# Designing a minibinder against an RNA 2',3'-cyclic phosphodiesterase

The target is RNA 2',3'-cyclic phosphodiesterase from Psychrilyobacter.

Target sequence: MESENKKDLYFIGILPPENLLAEIKKFKKACMKKFNSKRALRLPAHITLVSPFHSEEEKIISLKSALKETLKKDIAVVLNGFSYFGKRVIYIAVEENKELLRLKKNVDDEISKEHKIKSKEADFIPHITIASKDLTEENFTLAWEYFKDIEYKKKFKAEKIIIFKLKDSGWEKFISL

Starting binder sequence: QPSILARVADALQNGDMEKAVRLFKEYMRRRGGPNRLEEAKEAALDVYESVPPGDDEEYERFYRAVFEQ

Predicted structure:
């Protein structure tokens, strides 16, 4: 039985290229300046591929080799406009993408061999959060009115896939897959 | 040597609110500086985002136990 002292928390995200990171950061800064929601600025823009899960560092390091072939697919991701979850989260929407869903399933299957993760392919809604849980309900209404009609359509290859580790200083990049 | 925050998240996922609160207060006690409270609130959100499927009721109990008592 492994002790709780051996496991840290990790998540896996797909990051757009640097030029799109800069563009999306402008949307996040607008959320901070206009709607008092700065939490999305704590991390670079990303699509969460695998939600946070506990693991030992050695097993996370071995995931790079284990996922090497799975991650070689040249998947084109299309960002298209803005949407929301409930009254708390505003995000950049990702167009439906069967190749991305298959990647999600294959990665979850590999990780599930040695880790307990919650994996529901049917519930996977890829997105890039620009305002989140520090957004009040009143400011959500204002922010959604601001974003709902903004046209933003971009395409990129899902090449930059990063494992993040939760440290006492916050979430930090750990391994590039 | 896992982070204290990872251990807090584990306690919450296992339903051990008393342990989660105790560990988070230890985390807060070890940190200093002029922005200590704001940083603690951000850390609490980091933990909350790791508790799927986003059980807001459990998080609110945790938040009140740590910050309002």
């Amino acid at each position: 039985m492994e002790s709780e002292n051996k496991k840290d928390l990790y998540f896996i995200g797909i990051l757009p290229p640097e030029n799109l990171l800069a563009e999306i950061k402008k949307f996040k800064k607008a959320c901070m300046k206009k709607f008092n929601s700065k939490r999305a600025l704590r991390l670079p823009a990303h699509i969460t591929l695998v939600s946070p899960f506990h693991s030992e560092e050695e097993k996370i390091i071995s995931l790079k080799s284990a996922l090497k072939e799975t991650l070689k697919k040249d998947i084109a991701v299309v960002l298209n406009g803005f949407s929301y979850f409930g009254k708390r989260v505003i995000y950049i929407a990702v167009e439906e993408n069967k190749e991305l869903l298959r990647l999600k399933k294959n990665v979850d299957d590999e990780i599930s061999k040695e880790h307990k993760i919650k994996s529901k392919e049917a519930d996977f809604i890829p997105h890039i959060t620009i305002a989140s849980k520090d957004l009040t309900e009143e400011n959500f209404t204002l922010a959604w009115e601001y974003f709902k009609d903004i046209e933003y359509k971009k395409k990129f290859k899902a090449e930059k896939i990063i494992i993040f580790k939760l440290k006492d200083s916050g979430w930090e990049k750990f391994i590039s897959l | 040597q896992p982070s204290i925050l990872a251990r807090v998240a584990d306690a919450l996922q296992n339903g051990d609110m008393e342990k989660a609160v105790r560990l988070f207060k230890e985390y807060m006690r070890r940190r200093g500086g002029p922005n200590r409270l704001e940083e603690a609130k951000e850390a609490a959100l980091d933990v909350y985002e790791s508790v799927p499927p986003g059980d807001d009721e459990e998080y609110e109990r945790f938040y009140r136990a740590v910050f309002e008592q």

All structures and binding effects described here come from computation, not from measurement.

## Round 1

Q: What do A6S and D10A, both in the binder's first helix, do?

A: Predicted affinity increases. A6 rested against target D8; serine stays there and adds hydrogen bonds to D8 and the backbone of target L9 and L166. D10A removes a negative charge near target E4, although binder K19 loses its salt bridge to that residue. Either the new bonds or reduced repulsion could explain the gain. This design becomes the current lead.

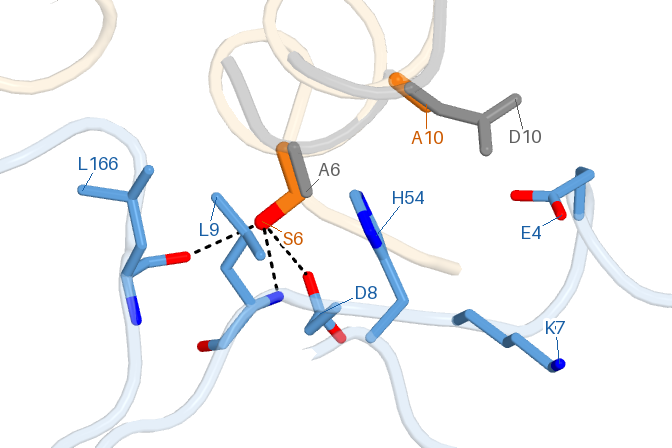
A6S and D10A near target E4, D8, L9, H54 and L166, with old side chains gray, new ones orange and target residues blue. The close-ups each come from a single predicted structure, whose polar contacts are dashed; some don't hold up in repeat predictions, and the text doesn't count them.

## Round 2

Q: What follows from P52E, in the binder loop after helix 3?

A: Predicted affinity rises, and the edit is kept. Proline and glutamate both lie against target K118, while binder Q13 loses its hydrogen bond to target H54. An acid may suit the nearby lysine, but no salt bridge appears, so the contacts leave the gain unexplained.

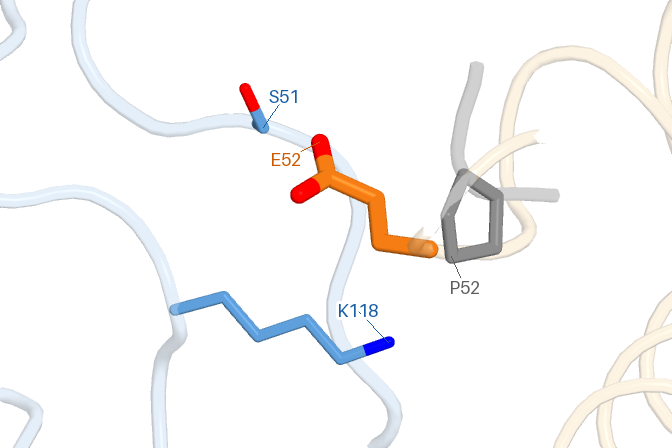
P52E with target S51 and K118.

## Round 3

Q: How does the binder respond to I4Y and A10H in helix 1?

A: Predicted affinity hardly moves, so the current lead stays. Tyrosine keeps isoleucine's packing and backbone hydrogen bond with target D168, and histidine touches target H54 as alanine did. The larger side chains find no new partners.

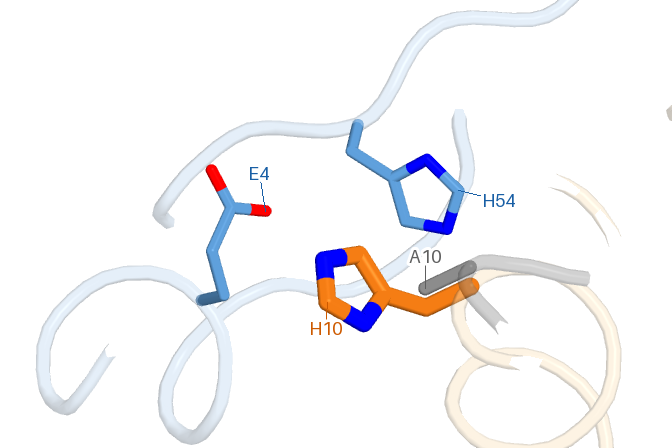
A10H with target E4 and H54.

## Round 4

Q: What about Q1V at the binder's N-terminus, L45S in helix 3 and E52Q in the following loop?

A: Predicted affinity decreases, and the edits are dropped. Position 1 only grazes target D8 either way. Serine gives up most of leucine's contact with target R39, and glutamine drifts from target K118. Binder E42 also loses its salt bridge to target R42. Weaker contact along this stretch is a plausible cause, though no edit is isolated.

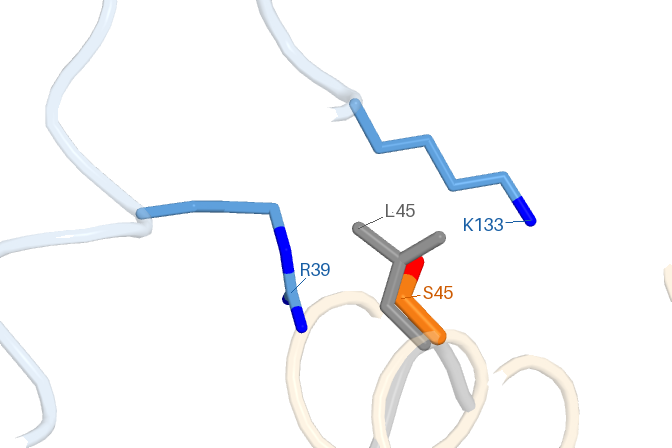
L45S with target R39 and K133.

## Round 5

Q: What happens with P2A near the binder's N-terminus, Q13E in helix 1 and S50A in helix 3?

A: Together they increase predicted affinity and make the new current lead. Unlike proline, alanine has a backbone NH, and A2 forms a backbone-to-backbone hydrogen bond with target N5. Q13 had no stable partner, whereas E13 hydrogen-bonds to target H54 and pairs with target K118. A50 leaves target L9, stays against target P52 and gains a backbone hydrogen bond to K118. Any of these could contribute.

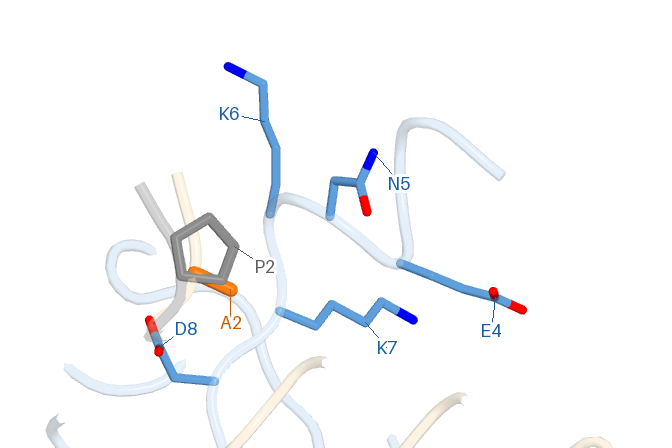
P2A with target E4, N5, K6, K7 and D8.

## Round 6

Q: Does E57A, in binder helix 4, make a difference?

A: Predicted affinity is essentially unchanged, and the edit is not kept. Neither residue makes lasting contact with the target, which probably explains the indifference.

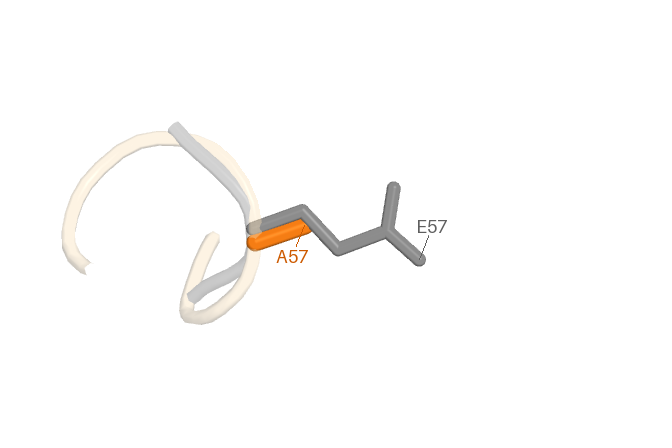
E57A, with no target residue close enough to draw.

## Round 7

Q: How do R7H and E13R in binder helix 1 fare alongside E38D in helix 3?

A: Predicted affinity falls sharply, and the current lead stands. H7 adds a hydrogen bond to the backbone of target N5, and R13 bonds to target H54 and the backbone of target P52. However, the charge reversal removes the salt bridge to target K118, which binder A50 also stops bonding to. The shorter D38 loses its pairing with target K38. The lost charge pairs may outweigh the new bonds.

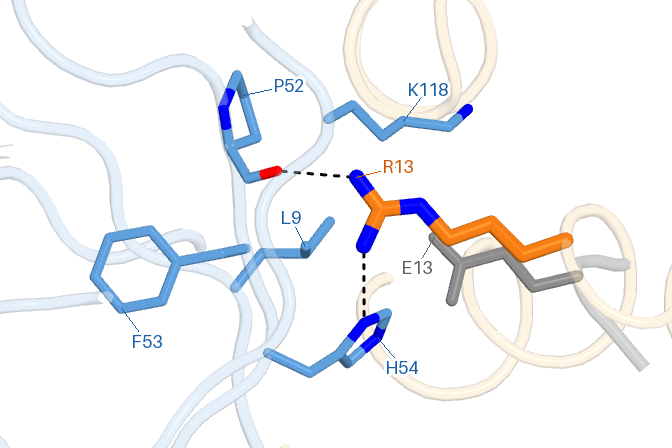
E13R with target L9, P52, F53, H54 and K118.

## Round 8

Q: What does S6D alone do in binder helix 1?

A: It causes a large decrease in predicted affinity and is discarded. Serine hydrogen-bonded to target D8 and the backbone of target L9 and L166; with aspartate, the binder cannot be placed reliably. Since alanine and serine both fit here, the likely trouble is a larger, negative group beside D8.

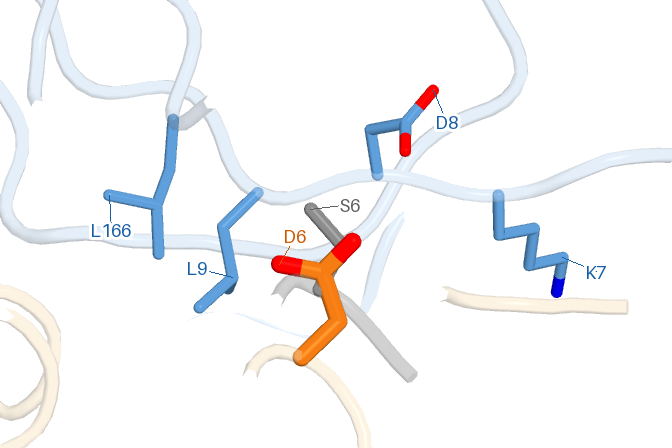
S6D with target K7, D8, L9 and L166.

## Round 9

Q: What comes of E13D in binder helix 1, Y27L in helix 2 and R31K in a loop?

A: Predicted affinity decreases steeply, so none is kept. D13 retains glutamate's bonds to target H54 and K118, and position 31 stays marginal. Leucine still touches target D168 but cannot make tyrosine's hydrogen bond to its backbone. That makes Y27L a suspect, though binder A50 also loses contact with target P52.

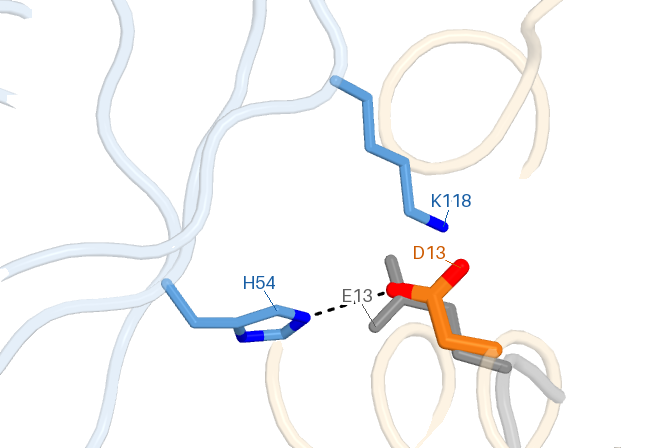
E13D with target H54 and K118.

## Round 10

Q: What if binder helix 3 takes D46E, Y48D and A50G?

A: The result is much lower predicted affinity, and the current lead remains. D46 paired with target R39 and R42; the longer E46 keeps R42 but trades R39 for target G170 and W171. D48 gains a salt bridge to target K133, where tyrosine only packed, and glycine loses alanine's contact with target P52. Binder E42 also releases R39, so a weaker hold on this arginine may be responsible.

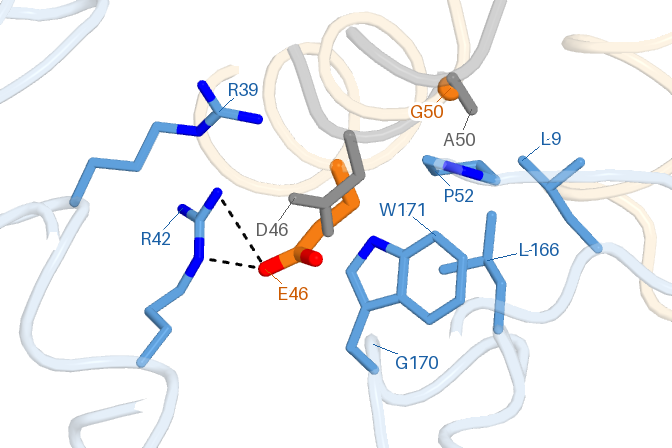
D46E and A50G with target L9, R39, R42, P52, L166, G170 and W171.

## Round 11

Q: Where do the binder loop edits R31Q and E52P lead, combined with Y48K in helix 3?

A: Predicted affinity drops a long way, and the set is dropped. Q31 loses arginine's faint contact with target D168 and S169. K48 lies against target K133 as tyrosine did, but brings a positive charge near target R88. Proline still touches target K118, yet undoes round 2's gain. Repulsion and this reversal could both contribute.

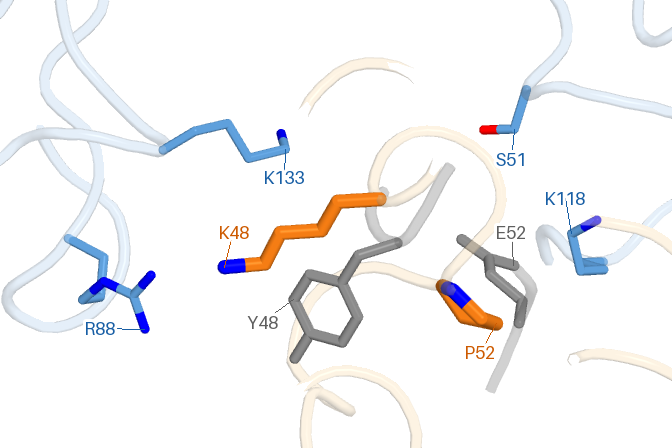
E52P and Y48K with target S51, R88, K118 and K133.

## Round 12

Q: What is the effect of L5I and E13M in binder helix 1?

A: They decrease predicted affinity and are not carried forward. Isoleucine preserves leucine's contacts with target L166 and D168. Methionine cannot reproduce glutamate's polar bonds to target H54 and K118, and binder S6 loses its hydrogen bond to target D8. Those losses may matter, as may isoleucine's different branching.

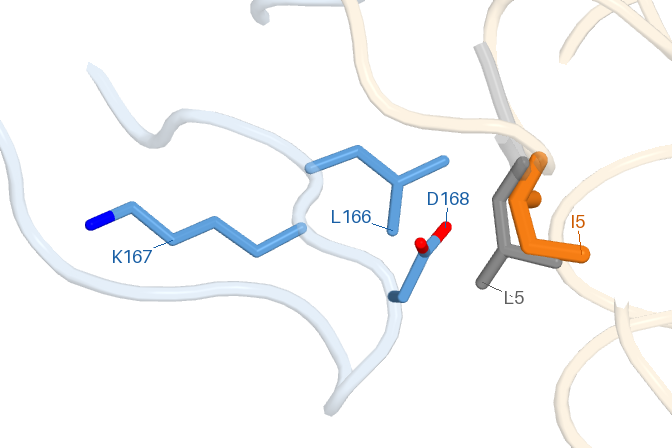
L5I with target L166, K167 and D168.

## Round 13

Q: How do E42R and E49Y play out in binder helix 3?

A: Predicted affinity plunges, leaving the current lead in place. E42 formed salt bridges with target R39 and R42, and E49 with R39. The variant has no reliable modelled position. Removing these acids while adding an arginine probably turns attraction to this basic patch into repulsion.

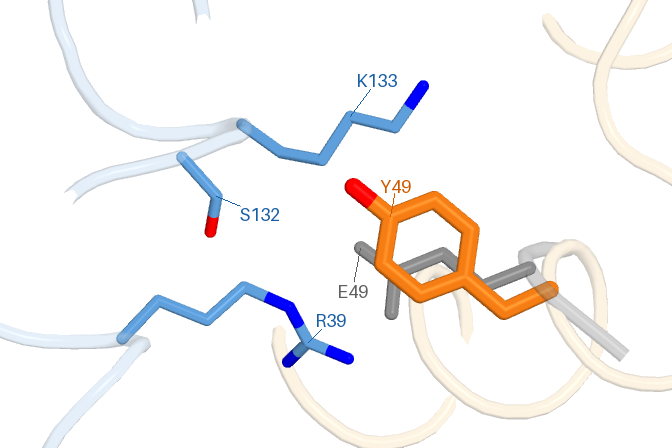
E49Y, with the variant laid onto the earlier design's pose, near target R39, S132 and K133.

## Round 14

Q: What do L5Y and N14R bring to binder helix 1?

A: A large decrease in predicted affinity follows, and neither is kept. L5 nestled against target L166 and D168, and N14 hydrogen-bonded to target E4. The variant's placement is too uncertain to show new contacts. Tyrosine may be too bulky for leucine's site, but N14R cannot be excluded.

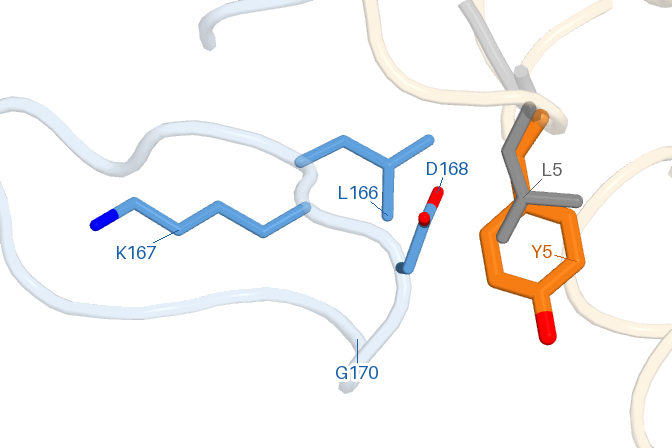
L5Y with target L166, K167, D168 and G170.

## Round 15

Q: How does A10L fare in binder helix 1?

A: Predicted affinity holds about level, and alanine stays. Alanine only brushed target H54, while leucine lies against H54 and target E4. As with histidine in round 3, extra bulk here seems tolerated but unrewarded.

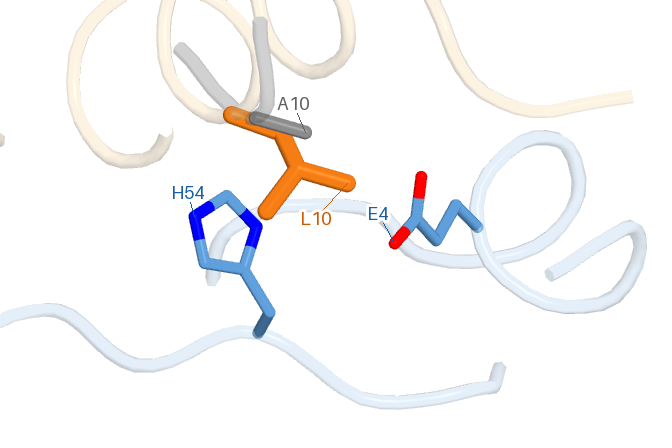
A10L with target E4 and H54.

## Round 16

Q: What happens when E13M in binder helix 1 accompanies E42Y in helix 3?

A: There is little change in predicted affinity, so the current lead stays. M13 again loses glutamate's polar bonds. Y42 exchanges salt bridges for packing against target K38, R39, R42 and D134, removing an acid from beside D134. Binder E49 gains a salt bridge to target K133. These gains may offset the losses; neither replaced glutamate appears indispensable, so E13M alone may not explain round 12.

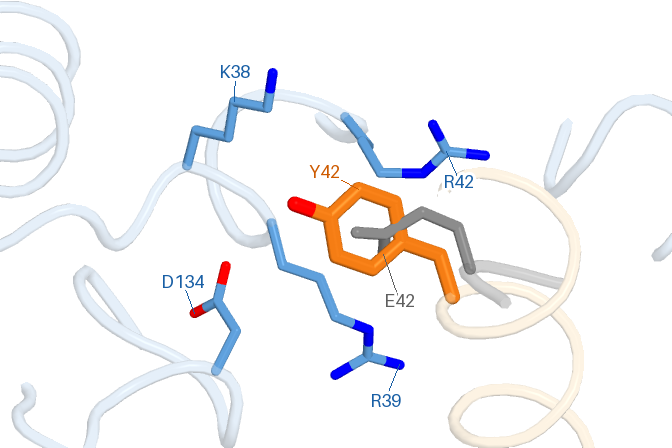
E42Y with target K38, R39, R42 and D134.

## Round 17

Q: And G15D, in the loop after binder helix 1?

A: Predicted affinity stays much the same, and glycine remains. Neither residue engages the target steadily, so the added charge apparently has nothing to act on.

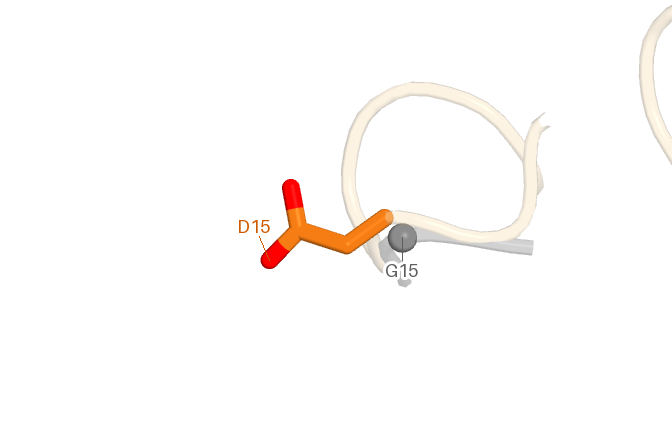
G15D, with no target residue close enough to draw.

## Round 18

Q: What results from Y27W in binder helix 2 and A50S in helix 3?

A: The pair leaves predicted affinity about where it was and is not adopted. Tryptophan, also an aromatic hydrogen-bond donor, keeps tyrosine's packing and bond to the backbone of target D168. Serine preserves alanine's contacts with target P52 and K118, suggesting that S50A was not the main source of round 5's gain.

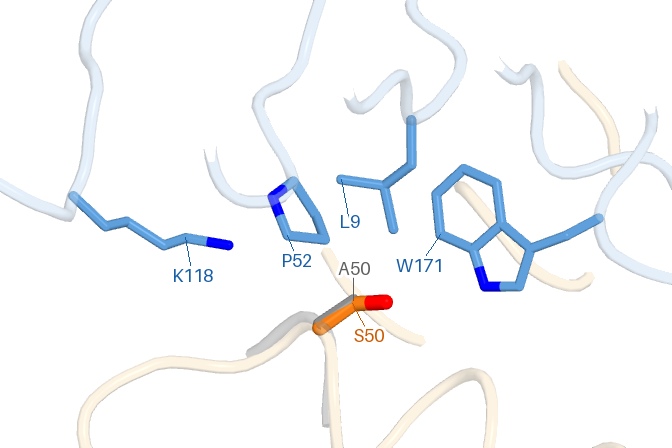
A50S with target L9, P52, K118 and W171.

## What this target wants

The best design is the one from round 5. It carries P2A, A6S, D10A, Q13E, S50A and P52E, and its predicted affinity is far above the starting binder's, with a confidently modelled interface.

Final binder sequence: QASILSRVAAALENGDMEKAVRLFKEYMRRRGGPNRLEEAKEAALDVYEAVEPGDDEEYERFYRAVFEQ

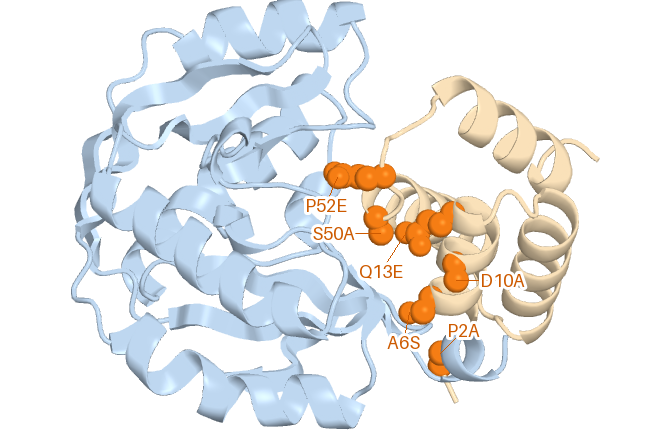
The whole final complex, with the target pale blue, the binder pale orange and side chains that differ from the start as orange spheres.

At binder positions 2 to 6, the predictions favor close backbone contact with target N5, D8 and D168: alanine at 2, leucine at 5 against target L166, and a small, neutral serine at 6 beside D8. Position 27 appears to suit an aromatic donor, tyrosine or tryptophan, for the backbone of D168.

Along helix 3, the favored designs present acids at 38, 46 and 49 to target K38, R39 and R42, with leucine at 45, glutamate or possibly tyrosine at 42, tyrosine at 48 and alanine or serine at 50. Glutamates at 13 and 52 suit target K118. Binder position 10 accepts several uncharged residues, while 15 and 57 show no preference among those tried.

The clearest thing to avoid is aspartate at 6. Combined edits also argue, less certainly, against positive charge at 13, 42 or 48, a bulky ring at 5 and losing the hydrogen-bond donor at 27.